Mutating a minibinder against Marinobacter LptE

The binder covered a patch of the LPS-assembly lipoprotein LptE from Marinobacter made up of a helix face, the adjoining strands and nearby loops. Arginines were plentiful there, interspersed with glutamines, prolines and an exposed phenylalanine.

The target sequence was: MPKTSRTPNRLAAFMAAFLPLALTGCGFQLRGAPPVSAALQPLGVECDASVPFDLCDTLRTQLEEGGIEVVDSEQAAYQLTLDNFSETRRASAIQLDASAAEYDLRQSVDVNVTSDDGVPVLIDAEVRSSEIYSYDETNVLAKRREEEELRNNLYQRLAQQSIFRLAPLTEERLKVIREDFKAKQQSEGAEQQ

The 63-residue starting binder was: GYYDYYSSEEYKTYAYSARLLIEDGDKEGYRAFMQWFKENDEDAYYYLREIFPEGDEFLELDQ

Folding the sequences together gives this model.
Amino acid sequence: MPKTSRTPNRLAAFMAAFLPLALTGCGFQLRGAPPVSAALQPLGVECDASVPFDLCDTLRTQLEEGGIEVVDSEQAAYQLTLDNFSETRRASAIQLDASAAEYDLRQSVDVNVTSDDGVPVLIDAEVRSSEIYSYDETNVLAKRREEEELRNNLYQRLAQQSIFRLAPLTEERLKVIREDFKAKQQSEGAEQQ
Amino acid sequence: GYYDYYSSEEYKTYAYSARLLIEDGDKEGYRAFMQWFKENDEDAYYYLREIFPEGDEFLELDQ
């Protein structure tokens, strides 16, 4: 049974052979990236404490898949911030015997964009998403998993809505926003006298 | 319907951005925006064309 003891590189060779394949595929469920204005890059993305981490991560992922350079806030020309996340669950249909019902899971978040020199480009732009699902109390554990998957699907839709809200923020519109902001500051500064 | 009511909240976001693209005369931006809906959400595509028929001149539609 001759066996050389020098085989640790076989595991490394297998890992190296699989690394390129793993880098190209991780089971994304994408609908094609929503269009986003290239004028907003490099873009920082931050989320306040109310915003689920998975929503924030989904937004970053969709922006990057749409070809936007997402960077740390210190390097960003524009800072996107999500805040004021809300989730509610409401009955949308209830049987007469109060059994098996339809529920509406609703989510909302505010989208904000500020330039690195402090121009407010977008303030408190609310986006909303919802989904109707059936609930069956006789199978609670299976329904918790379905609700978690539904919640993740709603994060995808909120992220898409946030990006669609940015679509008109082109170079020309951003220029107008900046000029109007500077003119307003100068006018208000003169009138304080 | 009930479903139409809840889906209208998402359509408000779409309508807001479509309106701005049309008002700015951004033909390429509006085409790219609307092409996404044509491929991924046809109900929203036709809804946006119904409420903003003036945007159709940007889309270069055939008869």
């Amino acid at each position: 049974m001759p066996k050389t003891s020098r085989t640790p590189n076989r595991l490394a060779a297998f890992m190296a052979a699989f690394l390129p394949l793993a880098l190209t595929g991780c089971g994304f469920q994408l609908r094609g990236a929503p269009p986003v204005s290239a004028a907003l890059q490099p873009l920082g993305v931050e989320c306040d404490a109310s915003v689920p981490f998975d929503l924030c991560d989904t937004l970053r992922t969709q922006l990057e898949e749409g070809g936007i350079e997402v960077v740390d806030s210190e390097q960003a020309a524009y800072q996107l911030t999500l805040d004021n996340f809300s989730e509610t669950r409401r009955a949308s249909a209830i049987q007469l015997d109060a059994s098996a019902a339809e529920y509406d899971l609703r989510q909302s978040v505010d989208v904000n964009v500020t330039s690195d020199d402090g121009v407010p480009v977008l303030i408190d732009a609310e986006v909303r998403s919802s989904e109707i699902y059936s609930y069956d109390e006789t199978n609670v554990l299976a329904k918790r998993r379905e609700e978690e998957e539904l919640r993740n699907n709603l994060y995808q839709r909120l992220a898409q809505q946030s990006i669609f809200r940015l679509a008109p923020l082109t170079e020309e519109r951003l220029k107008v926003i900046r000029e109007d902001f500077k003119a307003k500051q100068q006018s208000e500064g003169a009138e304080q006298q | 319907g009930y479903y139409d009511y809840y889906s209208s909240e998402e359509y408000k976001t779409y309508a807001y951005s479509a309106r701005l693209l049309i008002e700015d005369g951004d033909k390429e931006g509006y085409r790219a925006f609307m092409q996404w809906f044509k491929e991924n959400d046809e109900d929203a595509y036709y809804y946006l064309r119904e409420i903003f028929p003036e945007g159709d001149e940007f889309l270069e539609l055939d008869q």

All structures and binding effects described here were computed, and none was measured. The binder's first helix ran from the target's strand residues Arg128 and Ser129, past Gln161, Phe164 and Arg165, to Pro168 and Arg173. Its second helix lay against target Phe164 and the loop from Arg31 to Pro35. Each design was built on the running best, initially the starting binder, and compared with it. Mutations are always in the binder, and the partners they touch are in the target.

The first design, Glu10Leu + Thr13Phe + Tyr16Gln, changed the first helix. Glu10 had a salt bridge to Arg157 and a hydrogen bond to Ser129, while Thr13 and Tyr16 hydrogen-bonded to Gln161 and Arg165 respectively. The calculation strongly disfavored it, and no reliable pose emerged. Placing two hydrophobic side chains against this polar stretch probably left target groups without partners.

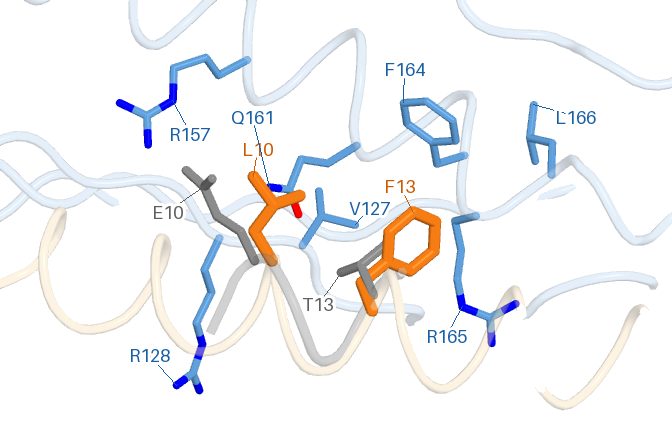
Thr13Phe and Glu10Leu laid onto the earlier pose near target Arg157, Gln161 and Arg165, with old side chains gray, new ones orange and target residues blue. These views use one predicted model apiece and draw its polar contacts as dashes; the text follows the consensus of the predictions, so the two can differ.

Glu10Asp + Leu20Met + Phe37Ile shortened the acid facing Arg157 and replaced the residues resting on Pro168 and Arg173 (Leu20) and on Phe164 (Phe37). It ranked far lower, with no dependable placement. Conservative as the mutations looked, they may together have loosened the fit at three separate points.

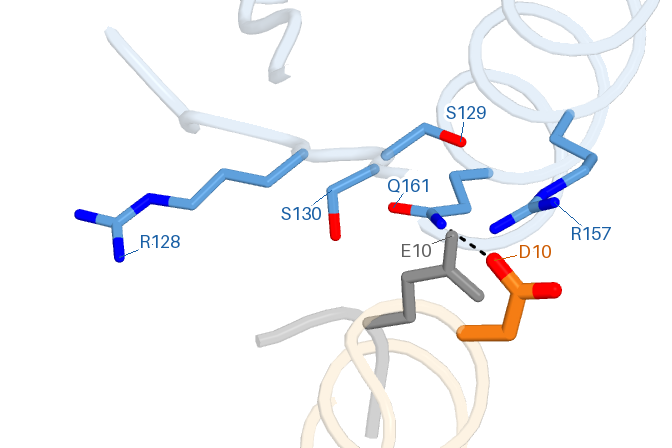
Glu10Asp beside target Ser129, Arg157 and Gln161.

In Glu9Asp + Asp26Gln + Trp36Phe, Glu9 had leaned on Arg128, and loop residue Asp26 had grazed Thr170. Trp36, in the second helix, had covered Pro34, Pro35, Gln160 and Phe164 and hydrogen-bonded to the Gly32 backbone. The modelled interface improved, making this the running best. Asp9 formed a salt bridge with Arg128, and Gln26 settled against Thr170 and hydrogen-bonded to Glu172. Phe36 lost the hydrogen bond but kept most of the packing, and binder Tyr14 gained a hydrogen bond to Gln161. Removing a negative charge near Glu172 may have helped, though no one mutation could be credited.

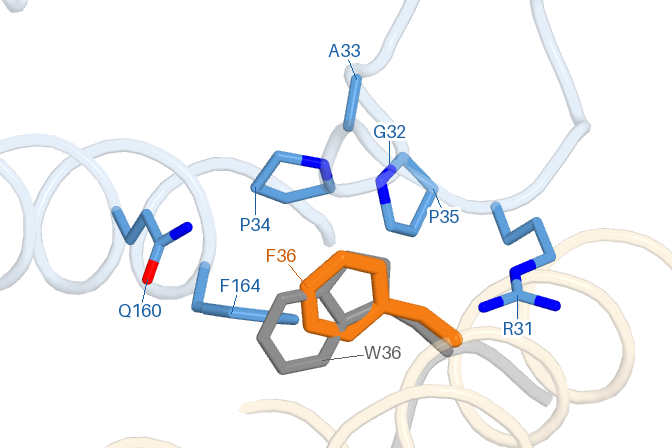
Trp36Phe among target Gly32, Pro34, Pro35 and Phe164.

Tyr6Phe + Phe36Tyr removed a hydroxyl from the loop residue touching Ser130 and added one to the ring lying on Ala33, Pro34, Pro35 and Phe164. The ranking hardly moved, and the running best stood. Tyr36 kept the same partners, while Phe6 had no lasting contact and binder Asp9 lost its salt bridge. Either ring seemed acceptable at position 36.

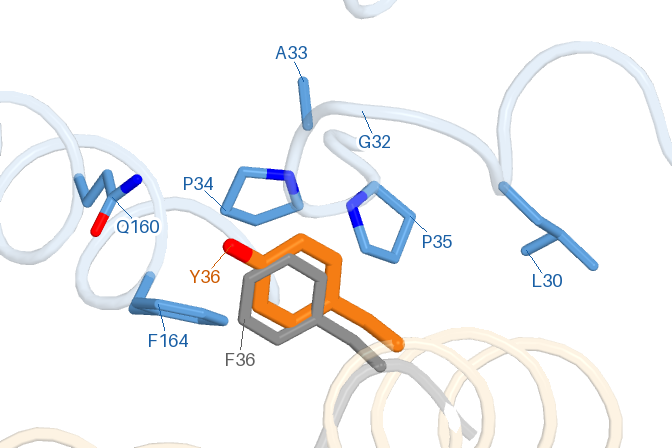
Phe36Tyr beside target Ala33, Pro34, Pro35 and Phe164.

Tyr2Arg + Tyr16Glu paired a loop position lacking any stable contact with the tyrosine that lay on Arg165 and hydrogen-bonded to it. The modelled interaction got weaker. Arg2 found no partner, Glu16 only brushed Arg165, and the binder's Asp9 salt bridge and Tyr14 hydrogen bond disappeared. An opposite charge was apparently a poor substitute for a ring that could lie along the arginine.

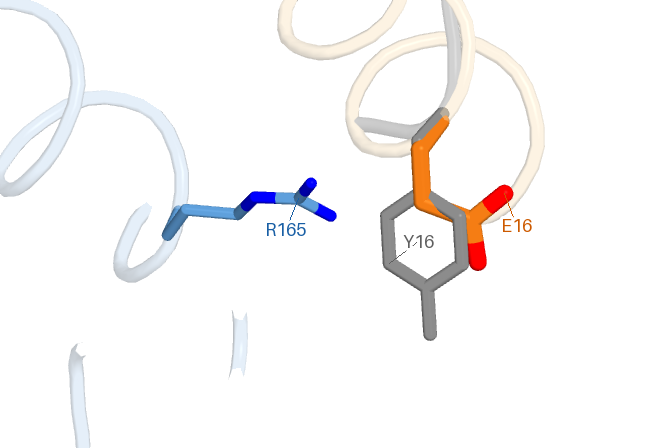
Tyr16Glu beside target Arg165.

Tyr2Ile + Tyr14Phe + Tyr16Glu revisited those positions and also removed the hydroxyl from Tyr14, which touched Phe164 and hydrogen-bonded to Gln161. This underperformed in silico. The binder shifted, Phe14 retained only Phe164, and neither Ile2 nor Glu16 held a contact. Two setbacks sharing Glu16 suggested that it contributed, without proving so.

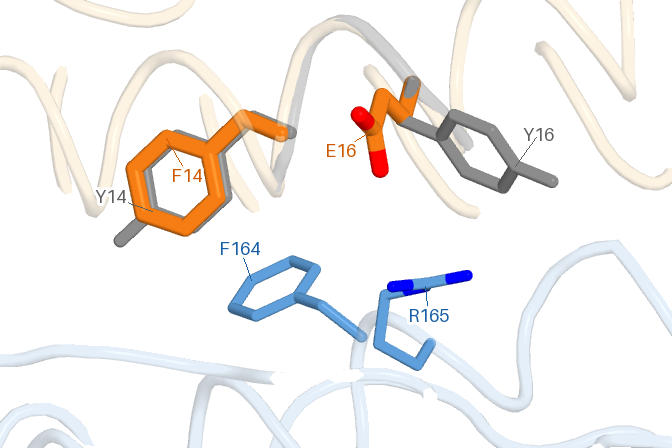
Tyr14Phe and Tyr16Glu near target Phe164 and Arg165, with the old binder laid onto the new pose.

Next came Glu10Arg + Leu21Ser + Phe37Leu, altering the acid paired with Arg157, the first-helix leucine on Ala167 and Pro168, and the ring against Phe164. It fell far down the ranking and could not be placed reliably. Arg10 would be expected to repel Arg157, and the two smaller side chains probably gave up nonpolar packing.

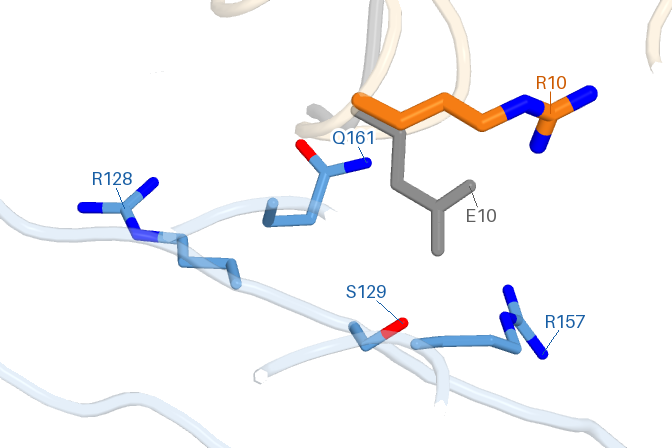
Glu10Arg laid onto the earlier pose near target Arg128, Ser129 and Arg157.

Tyr2Trp + Asp9Glu + Ser17Met involved the free loop tyrosine, the partner of Arg128, and a first-helix serine that touched Pro168 and hydrogen-bonded to the Phe164 backbone. The design was heavily disfavored by the calculation, which gave no trustworthy pose. Since the starting binder had accommodated Glu9, methionine was the likelier culprit, being too long for a close approach to the backbone and lacking the hydroxyl.

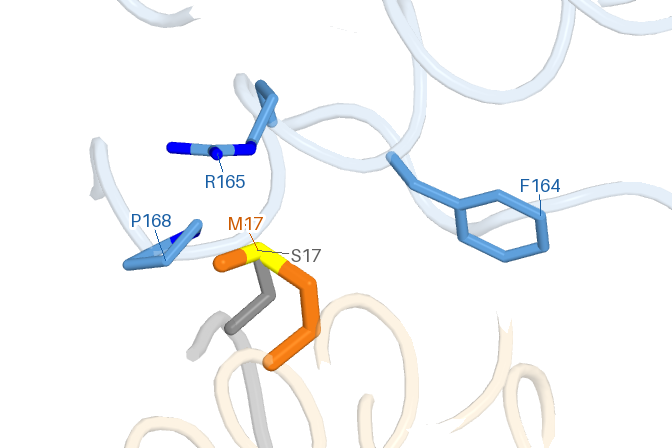
Ser17Met beside target Phe164, Arg165 and Pro168.

Asp24Trp + Phe36Val + Phe37Trp replaced the acid that bridged to Arg173 at the end of the first helix, along with two rings contacting Phe164. It underperformed badly in silico, and its pose was uncertain. The salt bridge could no longer form, and shrinking one ring position while enlarging its neighbour may have spoiled the fit around Phe164.

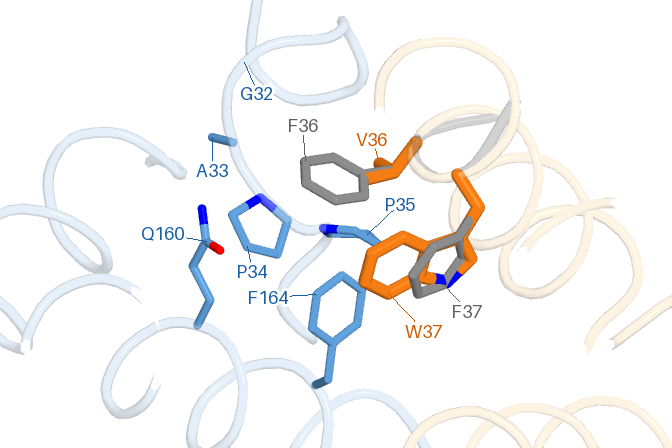
Phe36Val and Phe37Trp laid onto the earlier pose near target Pro34, Pro35 and Phe164.

Thr13His + Tyr16Trp + Phe36Met enlarged the two residues against Arg165 and exchanged the ring on the proline loop for a flexible chain. The modelled interface deteriorated sharply. In a shifted pose, His13 hydrogen-bonded to Arg165 and the Glu126 backbone but no longer to Gln161. Trp16 lay on Arg165 and Pro168 without a hydrogen bond, and Met36 lost Pro34 and Pro35. The new contacts apparently did not compensate for those surrendered.

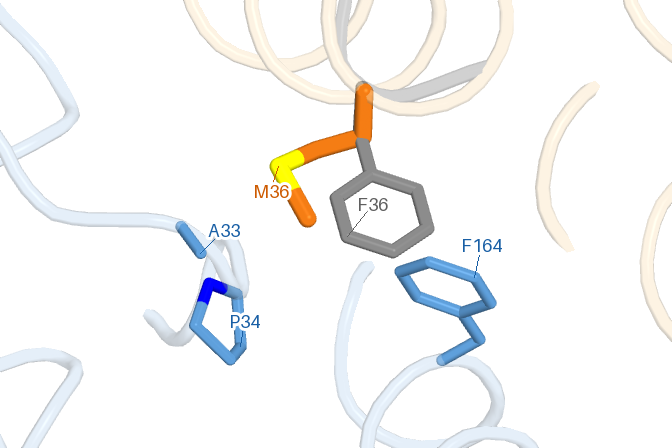
Phe36Met near target Ala33, Pro34 and Phe164, with the old binder laid onto the new pose.

Tyr2Arg + Asp9Glu + Glu10Gly changed the free loop position, lengthened the partner of Arg128 and removed the side chain that engaged Ser129, Arg157 and Gln161. The modelled interaction became much weaker. Glu9 kept the salt bridge and Arg2 remained unengaged, but Gly10 scarcely reached Gln161. Binder Tyr14 and Tyr16 lost their hydrogen bonds, although Gln26 and Glu39 gained others. Losing the acid at position 10 was the most plausible cause, perhaps compounded by glycine's poor helix propensity.

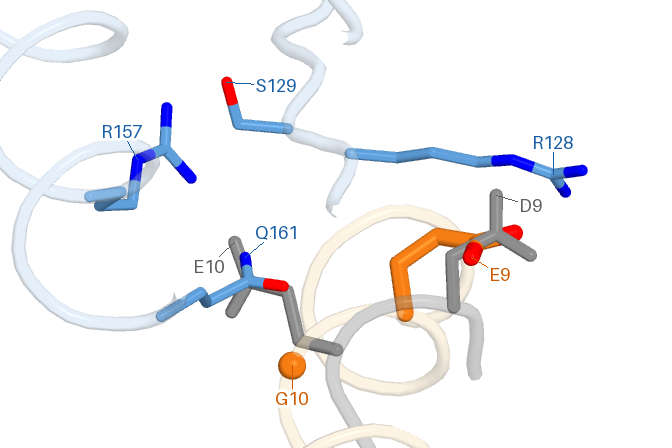
Glu10Gly and Asp9Glu near target Arg128, Ser129 and Arg157.

Leu21Asp + Asp24Val reversed the chemistry at the end of the first helix, where Leu21 sat on Ala167 and Pro168 and Asp24 paired with Arg173. It ranked much lower, with no convincing pose. The likely trouble was a charge against a nonpolar patch, combined with an arginine deprived of its acid.

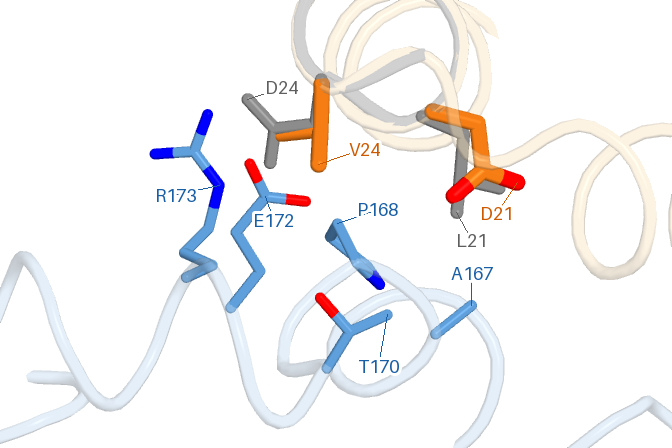
Leu21Asp and Asp24Val laid onto the earlier pose near target Ala167, Pro168 and Arg173.

Glu10Asp + Thr13Asn altered the partner of Ser129 and Arg157 and the threonine against Gln161 and Arg165. The calculation showed little preference, so neither mutation was kept. Asp10 held Arg157 but lost Ser129. Asn13 hydrogen-bonded to Gln161 and Arg165, while binder Tyr16 lost its own bond to that arginine. Preserving charge and polarity seemed sufficient, which cast suspicion on Leu20Met and Phe37Ile in the earlier Asp10 design.

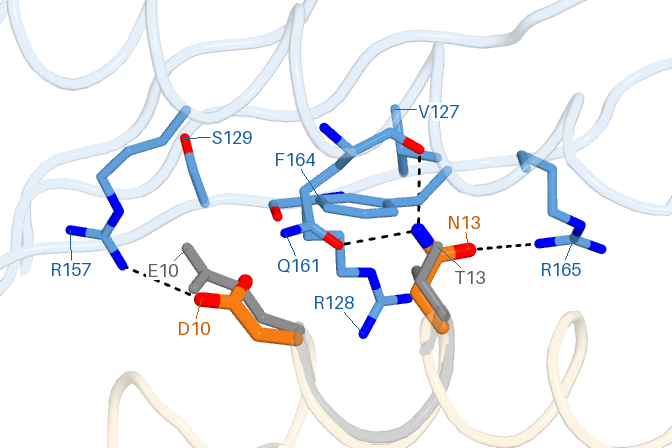
Thr13Asn and Glu10Asp near target Arg157, Gln161 and Arg165.

Tyr6Phe + Glu10Met + Leu20Pro changed the residues touching Ser130, Arg157, and Pro168 with Arg173, respectively. The modelled interface deteriorated markedly. The binder moved, leaving Phe6 on Arg157, Met10 on Gln160 and Gln161, and Pro20 on Pro168 alone. Polar bonds from binder positions 9, 10, 14 and 16 vanished. Methionine could not replace the charge, and proline probably distorted the helix.

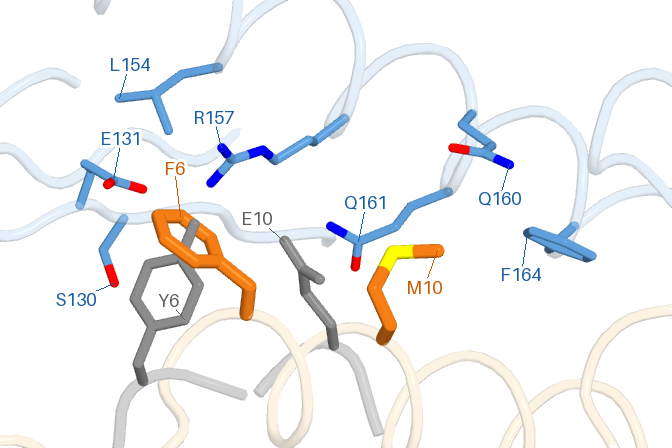
Glu10Met and Tyr6Phe near target Ser130, Arg157, Gln160 and Gln161.

Tyr2Arg + Tyr16His + Ala32Ser combined the free loop position, the ring on Arg165 and a second-helix alanine that skimmed Gln29 and Pro35. It performed about equally in silico and was not adopted. His16 preserved both packing and hydrogen bonding with Arg165, suggesting that a polar ring suited the site. Arg2 now reached Glu102 and Ile132, but Ser32 had no stable partner, and the binder's Asp9 salt bridge and Tyr14 hydrogen bond were lost.

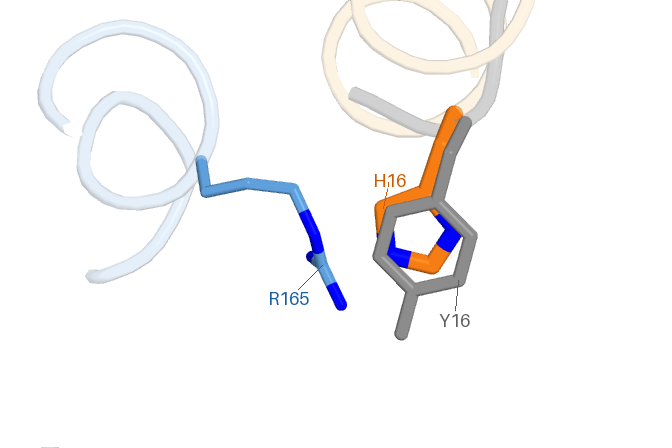
Tyr16His beside target Arg165.

Tyr5His + Phe36Trp changed a loop residue with no persistent contact and returned the original side chain to the position on the proline loop and Phe164. The calculation favored it, and it became the running best. His5 made no stable contact, whereas Trp36 kept the phenylalanine's partners, added Gln160 and hydrogen-bonded to the Gly32 backbone. The larger ring and its NH were the probable source of the gain, implying that the earlier Trp36Phe design had advanced through its other mutations.

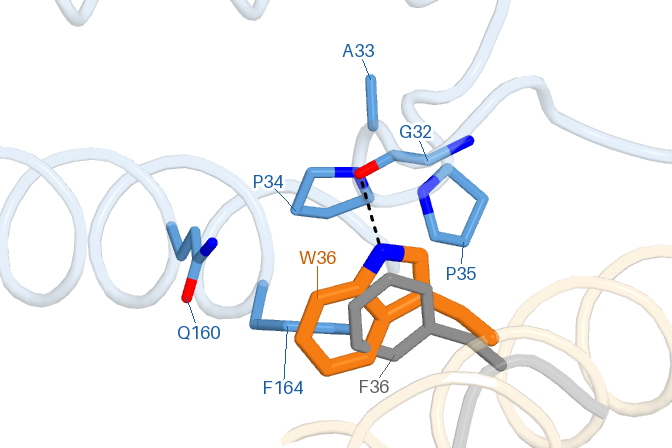
Phe36Trp among target Gly32, Pro34, Pro35, Gln160 and Phe164.

In Asp4Glu + Ser17Glu + Gln35Met, only Ser17 had been in steady contact, with Pro168 and the Phe164 backbone. The design ranked far lower and had no reliable pose. As with methionine, a long side chain probably did not fit there, and glutamate could not donate the hydrogen bond.

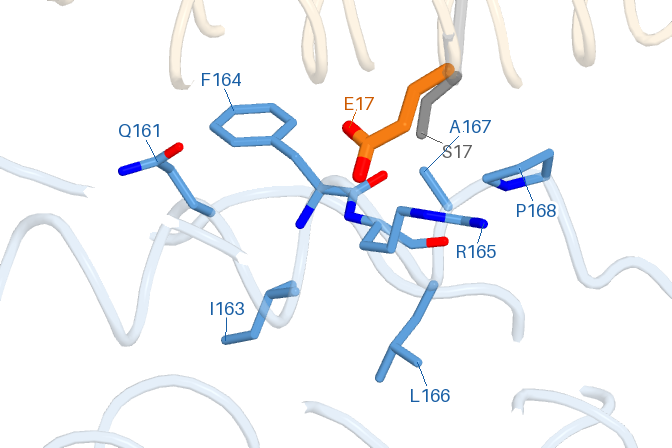
Ser17Glu laid onto the earlier pose near target Phe164, Arg165 and Pro168.

His5Tyr + Asp9Glu + Tyr14Met restored two starting residues, at an unengaged loop position and beside Arg128, and replaced the ring lying on Gln161 and Phe164. The modelled interaction got stronger, and all three were kept. Tyr5 lay against Arg31 and Arg157, hydrogen-bonding to the latter through its own backbone. Glu9 formed a salt bridge to Arg128, and Met14 touched Phe164. Binder Tyr6 and Asn40 gained hydrogen bonds, while Thr13 lost Gln161 and Leu20 lost Arg173. Flexible methionine may have let the binder settle differently, but its contribution was not isolated.

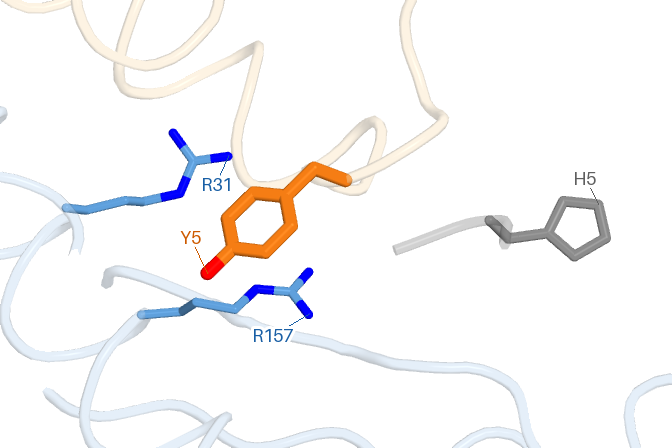
His5Tyr near target Arg31 and Arg157, with the old binder laid onto the new pose.

That design was the best overall, ranking far higher than the start with a confidently predicted interface. After the reversions, it differed only by Tyr14Met + Asp26Gln.

Its sequence was: GYYDYYSSEEYKTMAYSARLLIEDGQKEGYRAFMQWFKENDEDAYYYLREIFPEGDEFLELDQ

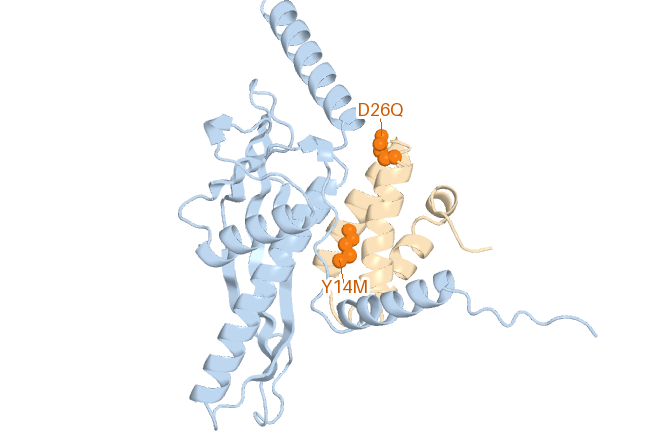
The final complex, with the target pale blue, the binder pale orange and side chains that differ from the start as orange spheres.

Because mutations always came in groups, the preferences at individual positions remained inferences. The predictions favored a binder that enclosed target Phe164 with Met14, Phe33, Trp36 and Phe37, and covered target Pro168 with Leu20 and Leu21. Tryptophan looked best at position 36, covering the proline loop while hydrogen-bonding to its backbone. Position 17 appeared to need a small hydrogen-bond donor such as serine.

Around this core, the predictions favored acids at binder positions 9, 10 and 24, facing target Arg128, Arg157 and Arg173, with glutamate or aspartate acceptable at 10. Target Arg165 was best served by a small polar residue at 13 and tyrosine or histidine at 16, and neutral Gln26 suited the loop around target Thr170. They argued against removing the acids at 10 or 24, adding bulk at 13 or 17, placing glutamate at 16 or a polar residue at 21, putting proline in the first helix, and replacing Phe37 or giving up the ring at 36.